The target is the iron-sulfur cluster assembly protein CyaY from Pseudomonas fluorescens.

Target sequence: MSLTEARFHDLVDATQQTLEDIFDESDLDIDLESSAGVLTVKFDNGSQVIFSRQEPLRQLWLAARSGGFHFDYDEESERWMCDKSEEQLGEMLERIVLEQADIKLEFEGL

Starting binder sequence: NFVSKKERRDLREIAKSLAIAFKVMYGDGASEEEAARFVEEFAKERGLSEEKTRLLKKYFFYFLRQ

Co-folded model of the target and the binder:
């Protein structure tokens, strides 16, 4: 069964909460802003990663310096999976954040 | 050629996110031709009709210029 609209939003909300928890626990100077379905993460070097939710497509979108990535939620693994590379969101974020902000973080549960 | 009100709203949401992604990836220095190719490649990958592609591009450039 495909995701319902409500479940999609619940999953994105849970993912955003996990991200905020990870960044808050990190003891890093990272600015988080959430508005109109967009989560902006701004690092101390001025670079950003931005998450947006695409309800019509049931996708979580990530914009980073290296590219725009689109994730489908896989119910079986309980993970967001990139629709082109099949990389898990957490794996990709670890690499992107290290490349873009020189920060080593693990995105447990993503 | 008909695109419903809901479909137009959906295309606006997609266009907003594409404009955000384009700005994050390319900054302020990219040409309008590069921007057009970016949104056209997205539309092609998603199999959008000609009319939906036209609307997506219109909305994309609106958000990009904000």
């Amino acid at each position: 069964m495909s995701l319902t609209e409500a479940r999609f939003h619940d999953l994105v909300d849970a993912t955003q909460q996990t991200l905020e928890d990870i960044f808050d626990e990190s003891d890093l100077d990272i600015d988080l802003e959430s508005s109109a379905g967009v989560l902006t993460v701004k690092f101390d070097n001025g670079s950003q990663v931005i998450f947006s939710r695409q309800e019509p497509l049931r996708q979580l979108w990530l914009a980073a310096r290296s590219g725009g990535f689109h994730f489908d939620y896989d119910e079986e693994s309980e993970r967001w999976m990139c629709d082109k590379s099949e990389e898990q969101l957490g794996e990709m974020l670890e690499r992107i954040v290290l490349e873009q902000a020189d920060i080593k973080l693990e995105f447990e549960g993503l | 050629n008909f695109v419903s009100k809901k479909e137009r709203r959906d295309l606006r949401e997609i266009a907003k996110s594409l404009a955000i992604a384009f700005k994050v990836m390319y900054g302020d220095g990219a040409s309008e031709e590069e921007a057009a190719r970016f949104v056209e490649e997205f539309a092609k990958e998603r199999g959008l009709s000609e009319e939906k592609t036209r609307l997506l591009k219109k909305y994309f450039f609106y958000f990009l210029r904000q």

All structures and changes in binding described here are computed predictions, not laboratory measurements.

## Variant 1: I14S and L18Y

Together, I14S and L18Y are predicted to be severely damaging. In the starting design, these helix 1 residues make hydrophobic contacts, Ile14 with target Leu57 and Leu18 with target Trp61. The variant cannot be placed reliably on the target, perhaps because serine offers too little nonpolar surface or tyrosine too much bulk. The starting design remains the baseline.

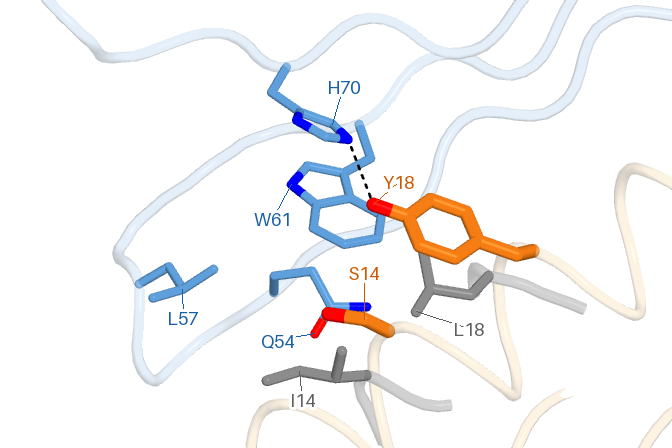
I14S and L18Y near target Leu57 and Trp61, with old side chains in gray, new ones in orange and target residues in blue. Throughout, dashed lines are the polar contacts of just the one model drawn; a bond that most other predictions lack is treated as absent in the text.

## Variant 2: E13Q and A21E

With E13Q and A21E in helix 1, predicted affinity is much higher. Ala21 only grazes target Ala63, whereas Glu21 lies against target Trp61, Ala63 and Gly68 and hydrogen-bonds to His70, which loses its contact with binder Phe42. Gln13 keeps the backbone hydrogen bond to target Gln54, packs against that residue and also bonds to the backbone of target Arg53.

Glutamate seems well suited to its site, with methylenes to cover the sheet and a carboxylate to meet the histidine, although either edit could supply the gain. Both enter the baseline.

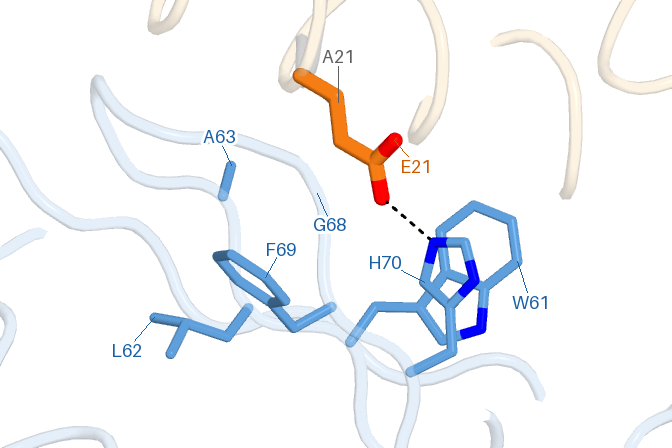
A21E beside target Trp61, Ala63, Gly68 and His70.

## Variant 3: E21T and F42T

The pair E21T and F42T is predicted to destabilize the complex. Thr21 retains only the contact with target Ala63. On helix 2, Thr42 loses the phenylalanine's packing against target Trp61, and binder Arg46 loses its salt bridge to target Asp83. Threonine probably lacks the reach for either site, and neither edit is kept.

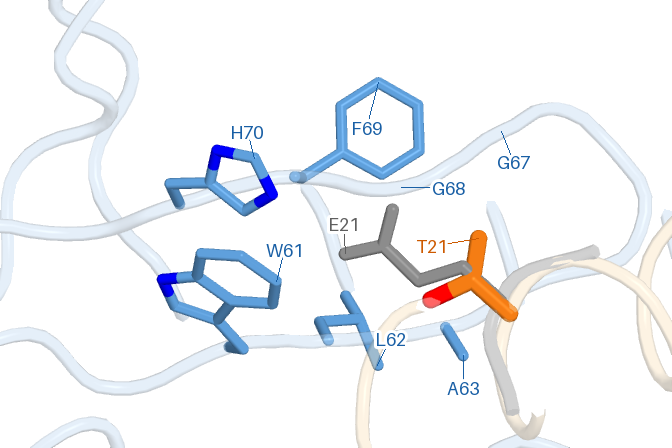
E21T with target Trp61, Ala63 and His70.

## Variant 4: D10L and Q13K

Predicted affinity is lower with D10L and Q13K, so the baseline stands. Early in helix 1, Leu10 rests on target Pro56 just as aspartate does. Lys13 gains a salt bridge to target Glu55 but gives up the Arg53 backbone bond and the packing against Gln54, while binder Ser17 loses its bond to target Ser52. The new charge pair apparently does not repay these losses.

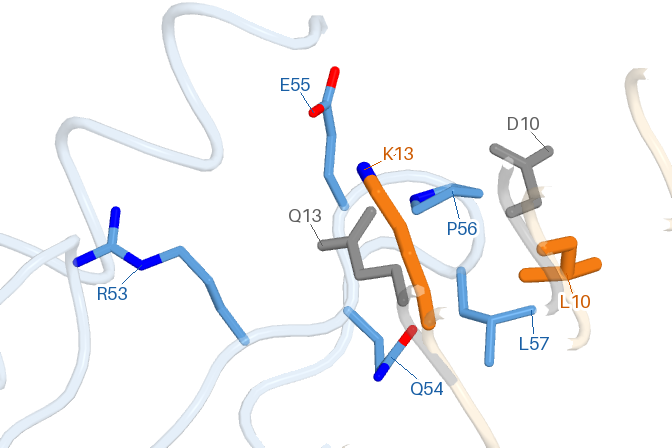
D10L and Q13K alongside target Arg53, Gln54, Glu55 and Pro56.

## Variant 5: E21V and F42N

E21V with F42N is predicted to be strongly deleterious and is discarded. No dependable binding arrangement emerges, so there are no new contacts to inspect. Valine cannot reproduce the hydrogen bond from Glu21 to target His70, and asparagine lacks the ring that Phe42 sets against target Trp61. Both losses may contribute.

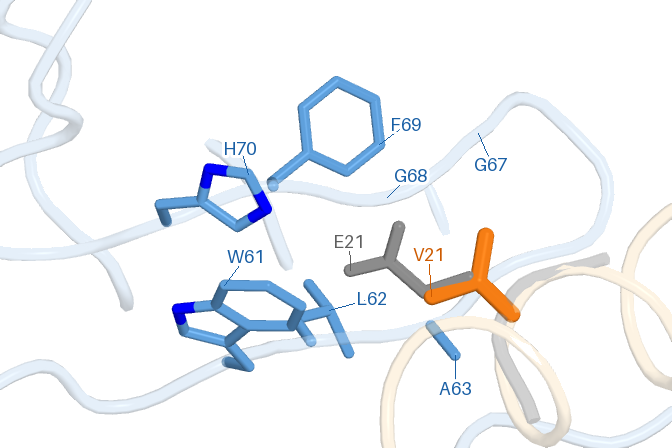
E21V near target Trp61, Gly68 and His70.

## Variant 6: Q13Y and S17L

Introducing Q13Y and S17L is predicted to be damaging. Tyr13 still bonds to the backbone of target Arg53 and packs against Gln54 and Pro56, but the backbone bond to Gln54 is gone. A helical turn along, Leu17 replaces serine's hydrogen bonds to target Ser52 and Gln54 with packing. The lost polar contacts may outweigh the added packing, which includes binder Glu21 and Phe42 against target His70. The baseline is unchanged.

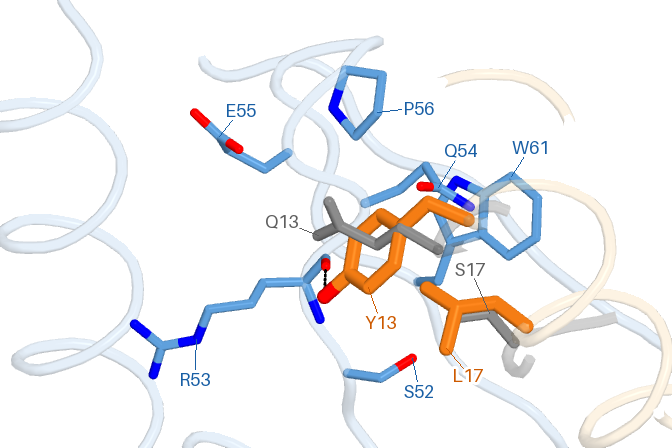
Q13Y and S17L with target Ser52, Arg53, Gln54, Pro56 and Trp61.

## Variant 7: I14N and E21T

Combining I14N and E21T gives much lower predicted affinity, and both are dropped. Thr21 again holds only target Ala63, losing Trp61, Gly68 and His70. Position 14 merely brushes target Gln54, Leu57 and Trp61 before and after, so the contacts do not explain why this variant fares worse than variant 3.

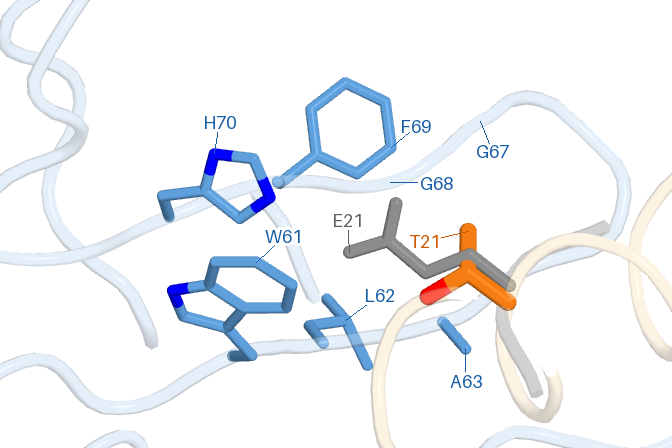
E21T facing target Trp61, Ala63, Gly68 and His70.

## Variant 8: S17I and V24Q

S17I and V24Q are predicted to destabilize the complex greatly. On helix 1, Val24 sits on a nonpolar patch formed by target Ile50, Ala63 and Ala64, and Gln24 trades that packing for a hydrogen bond to the Ala63 backbone. Ile17 touches target Ser52 and Trp61 without serine's hydrogen bonds, and binder Ile20 comes off target Ile50. Poorer coverage of the patch is a plausible cause. Neither edit is retained.

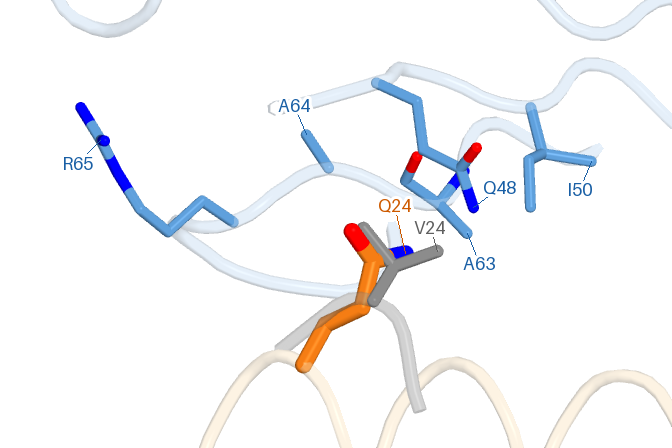
V24Q beside target Ile50, Ala63 and Ala64.

## Variant 9: E21D and F42D

The edits E21D and F42D are predicted to be highly damaging, leaving the baseline as it is. Asp21 keeps the bond to target His70 and the Gly68 contact but, being a methylene shorter, misses Trp61 and Ala63. Asp42 makes no lasting contact. Binder Arg46 also lets go of target His70 and Asp83, and binder Gln13 of target Arg53. An acid at position 21 seems insufficient when the surrounding packing is lost.

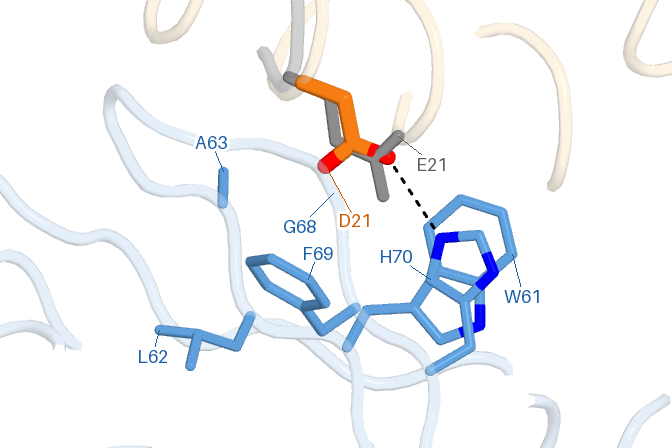
E21D with target Trp61, Ala63, Gly68 and His70.

## Variant 10: I20M and V24F

Predicted affinity is far lower for I20M with V24F, and the pair is set aside. Met20 still meets target Ile50, and Phe24 adds target Gln48 and Arg65 to valine's contacts. However, binder Ser17 loses its bond to target Ser52, and binder Glu21 leaves target Ala63. The larger residues may keep the rest of helix 1 from seating closely.

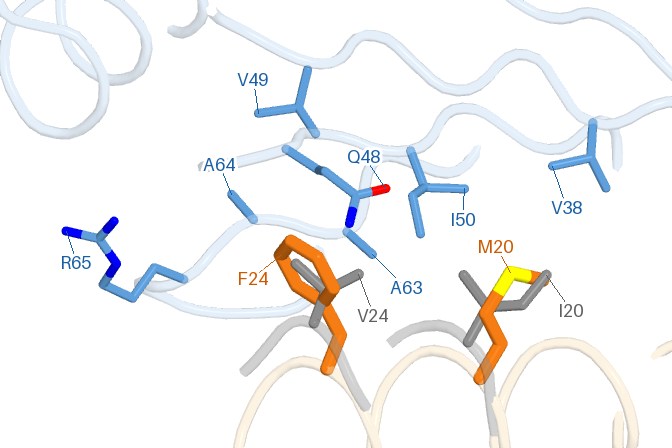
I20M and V24F near target Gln48, Ile50, Ala63, Ala64 and Arg65.

## Variant 11: I20N and R46S

I20N plus R46S is predicted to be very deleterious. Asn20 hardly reaches target Ile50, against which isoleucine packs. On helix 2, Ser46 loses arginine's hydrogen bond to target His70 and its salt bridge to Asp83. Either loss could matter, and renewed contact between binder Phe42 and target His70 does not rescue the variant. The baseline holds.

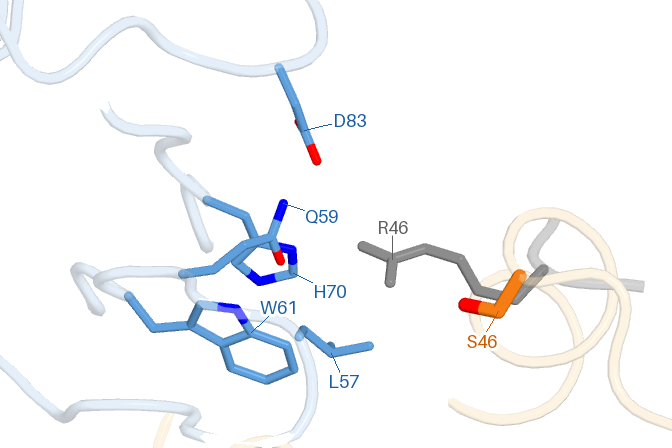
R46S near target Gln59, His70 and Asp83.

## Variant 12: F22M and E34F

The combination of F22M and E34F is predicted to be advantageous. Neither position 22 on helix 1 nor position 34 on helix 2 has a persistent target contact before or after, so direct contacts do not explain the gain. An effect on how the binder's helices settle together is possible. Both edits join the baseline.

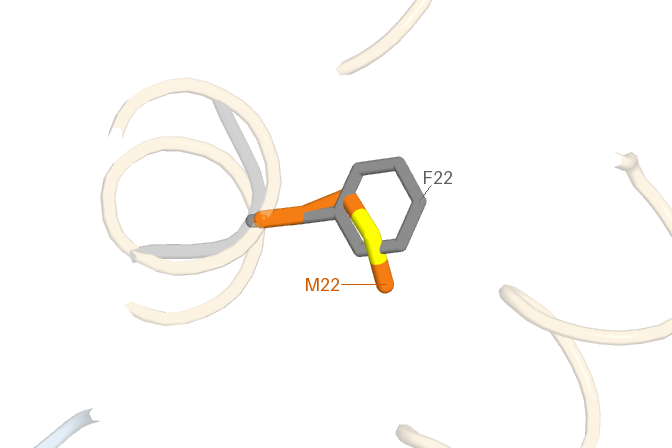
F22M, with no target residue close enough to be drawn.

## Variant 13: Q13E and E45D

With Q13E and E45D, predicted affinity is lower. Glu13 keeps the backbone bond to target Gln54 but loses its packing there and the bond to the Arg53 backbone, while binder Ile14 shifts from target Leu57 to Gln54. On helix 2, Asp45 preserves the salt bridge to target Lys84. Position 13 is the likelier cause, since a carboxylate cannot donate a hydrogen bond as an amide can, but the edits are not separated. Neither is kept.

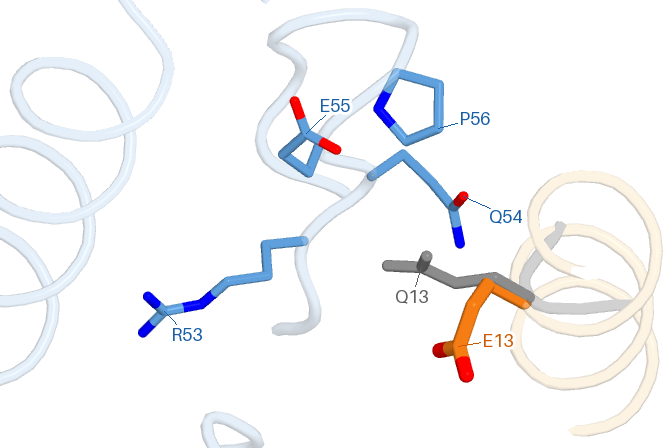
Q13E beside target Arg53, Gln54, Glu55 and Pro56.

## Variant 14: S17Y and R46N

S17Y and R46N together are predicted to be neutral. Tyr17 gives up serine's hydrogen bonds but packs against target Val38, Ser52 and Trp61. Arg46, which in this baseline bonds to target Gln59 and pairs with Asp83, becomes an asparagine that only skims target Leu57. Binder Gln13 and Ile20 also lose target Arg53 and Ile50, respectively. The ring's packing may offset these losses, but with no clear gain the baseline stays.

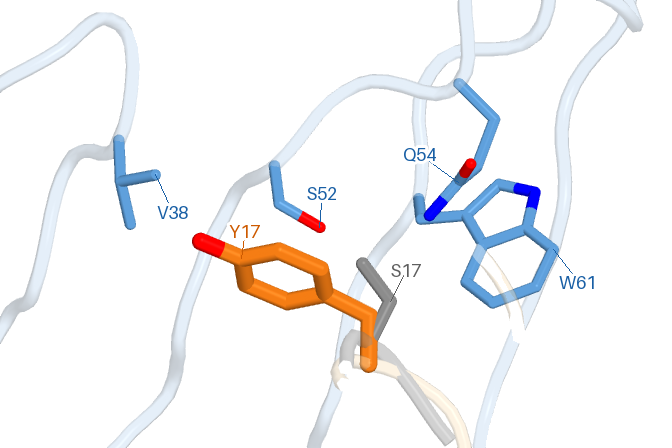
S17Y among target Val38, Ser52, Gln54 and Trp61.

## Variant 15: S17M and F42T

Pairing S17M with F42T is predicted to destabilize the complex severely. Met17 contacts target Ile50, Ser52 and Trp61 but forms no hydrogen bonds, and binder Gln13 loses its backbone bond to target Gln54. Thr42 abandons the packing of Phe42 against target Trp61 and His70, again suggesting that the ring matters. Both edits are dropped.

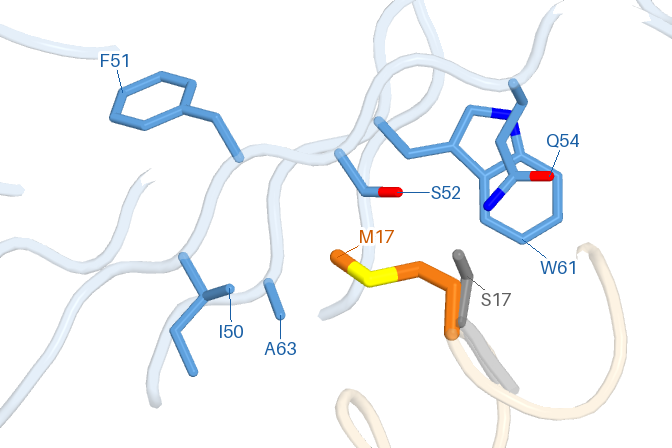
S17M with target Ile50, Ser52, Gln54 and Trp61.

## Variant 16: S17H and I20V

S17H with I20V yields much lower predicted affinity and is not adopted. His17 keeps a hydrogen bond to target Gln54 and touches Trp61, but now only packs against Ser52. Val20, a carbon smaller than isoleucine, nearly loses target Ile50. Even this conservative trim may be costly, though the histidine could share the blame.

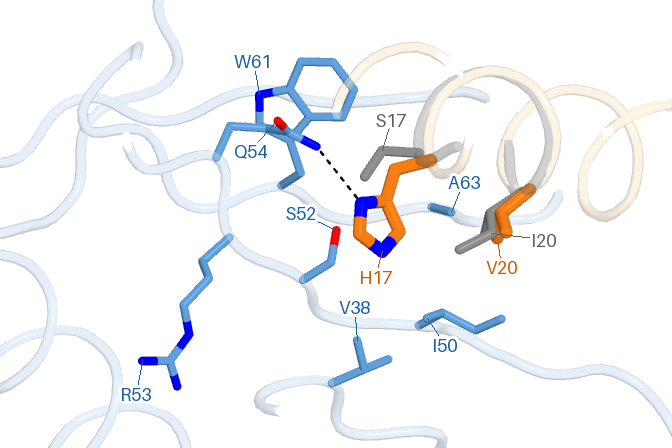
S17H and I20V near target Ile50, Ser52, Gln54 and Trp61.

## Variant 17: S17G and R46K

The pair S17G and R46K is predicted to be beneficial, and both enter the baseline. Gly17 loses serine's hydrogen bonds and lies only lightly against target Ser52, Gln54 and Trp61. Lys46 has just glancing contact with target Leu57, Gln59 and Asp83, without arginine's hydrogen bond or salt bridge. The contacts do not account for the gain, but they suggest that these polar interactions are dispensable.

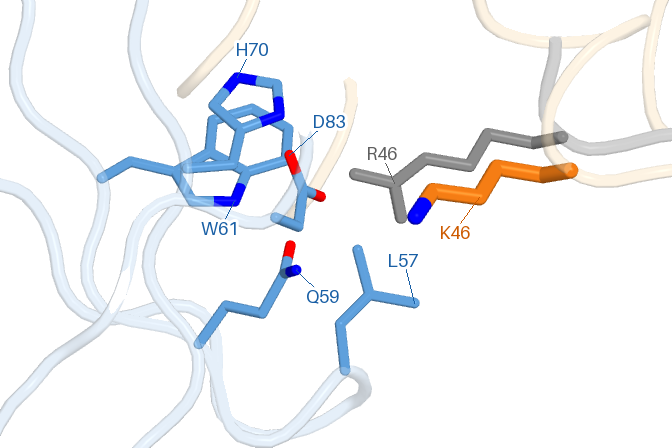
R46K beside target Leu57, Gln59 and Asp83.

## Variant 18: E21L and F42I

E21L and F42I are predicted to be strongly damaging, so the baseline stands. Leu21 matches glutamate's packing against target Trp61, Ala63 and Gly68 but cannot hydrogen-bond to His70. Ile42 holds neither target Trp61 nor His70. Hydrophobicity alone appears unable to replace this pairing of a carboxylate and an aromatic ring.

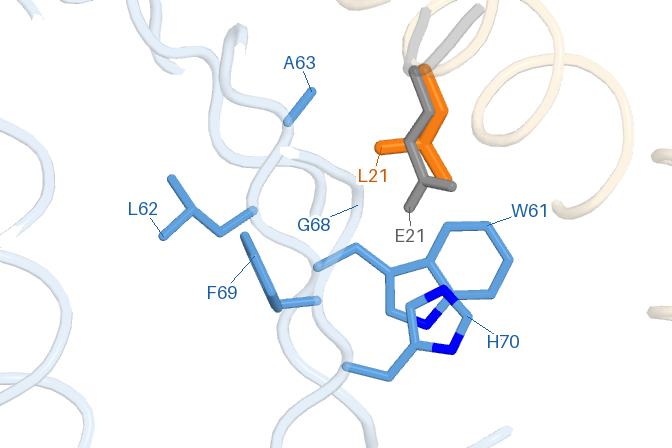
E21L facing target Trp61, Ala63, Gly68 and His70.

## Variant 19: D10P and F42H

Predicted affinity is lower with D10P and F42H, and neither is carried forward. Pro10 maintains the contact with target Pro56, while His42 keeps target Trp61 but loses His70. The smaller, more polar ring may cover this site less well, or proline may strain helix 1.

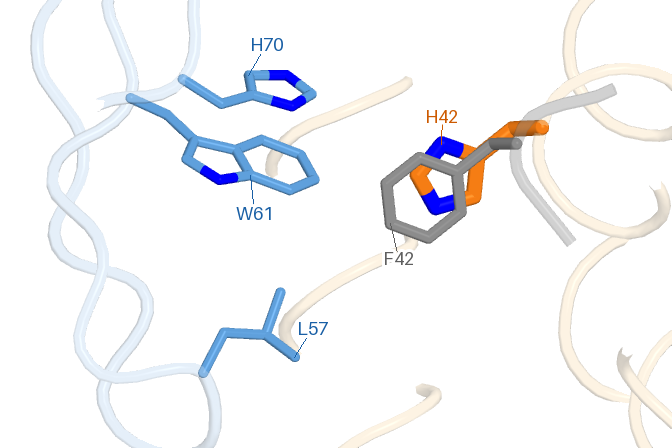
F42H near target Leu57, Trp61 and His70.

## The final design and what the target favors

The best design is variant 17, which carries E13Q, S17G, A21E, F22M, E34F and R46K. Its predicted affinity is much higher than that of the starting design, and its interface is modelled with confidence.

Final binder sequence: NFVSKKERRDLRQIAKGLAIEMKVMYGDGASEEFAARFVEEFAKEKGLSEEKTRLLKKYFFYFLRQ

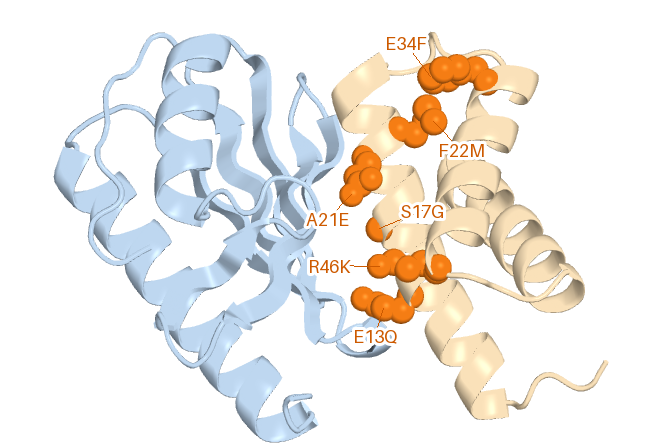
The final complex, with the target in pale blue, the binder in pale orange and side chains that differ from the start as orange spheres.

The predictions favor a helix laid across the target's sheet, with a second helix helping to cover target Trp61 and His70. Because the edits come in pairs, preferences at single positions are inferences. At the center, the binder does best with glutamate at 21, long enough to pack and able to accept a hydrogen bond, and phenylalanine at 42. Every variant that replaces either fares worse.

The patch around target Ile50 and Ala63 favors branched nonpolar side chains, binder Ile20 and Val24. Binder Ile14 and Leu18 cover target Leu57 and Trp61, and glutamine at 13 suits target Arg53 and Gln54. At the margins, binder Asp10 meets target Pro56, binder Met25 meets target Gly67, and binder Glu45 pairs with target Lys84. Binder Gly17 with Lys46, and Met22 with Phe34, are favored as pairs despite little direct contact.

The predictions argue against shortening binder position 21 or making it purely nonpolar, removing the ring at 42, placing polar residues at 14, 20 or 24, and trimming position 20 or enlarging 24. They generally favor preserving the fit of these central residues over adding contacts around them.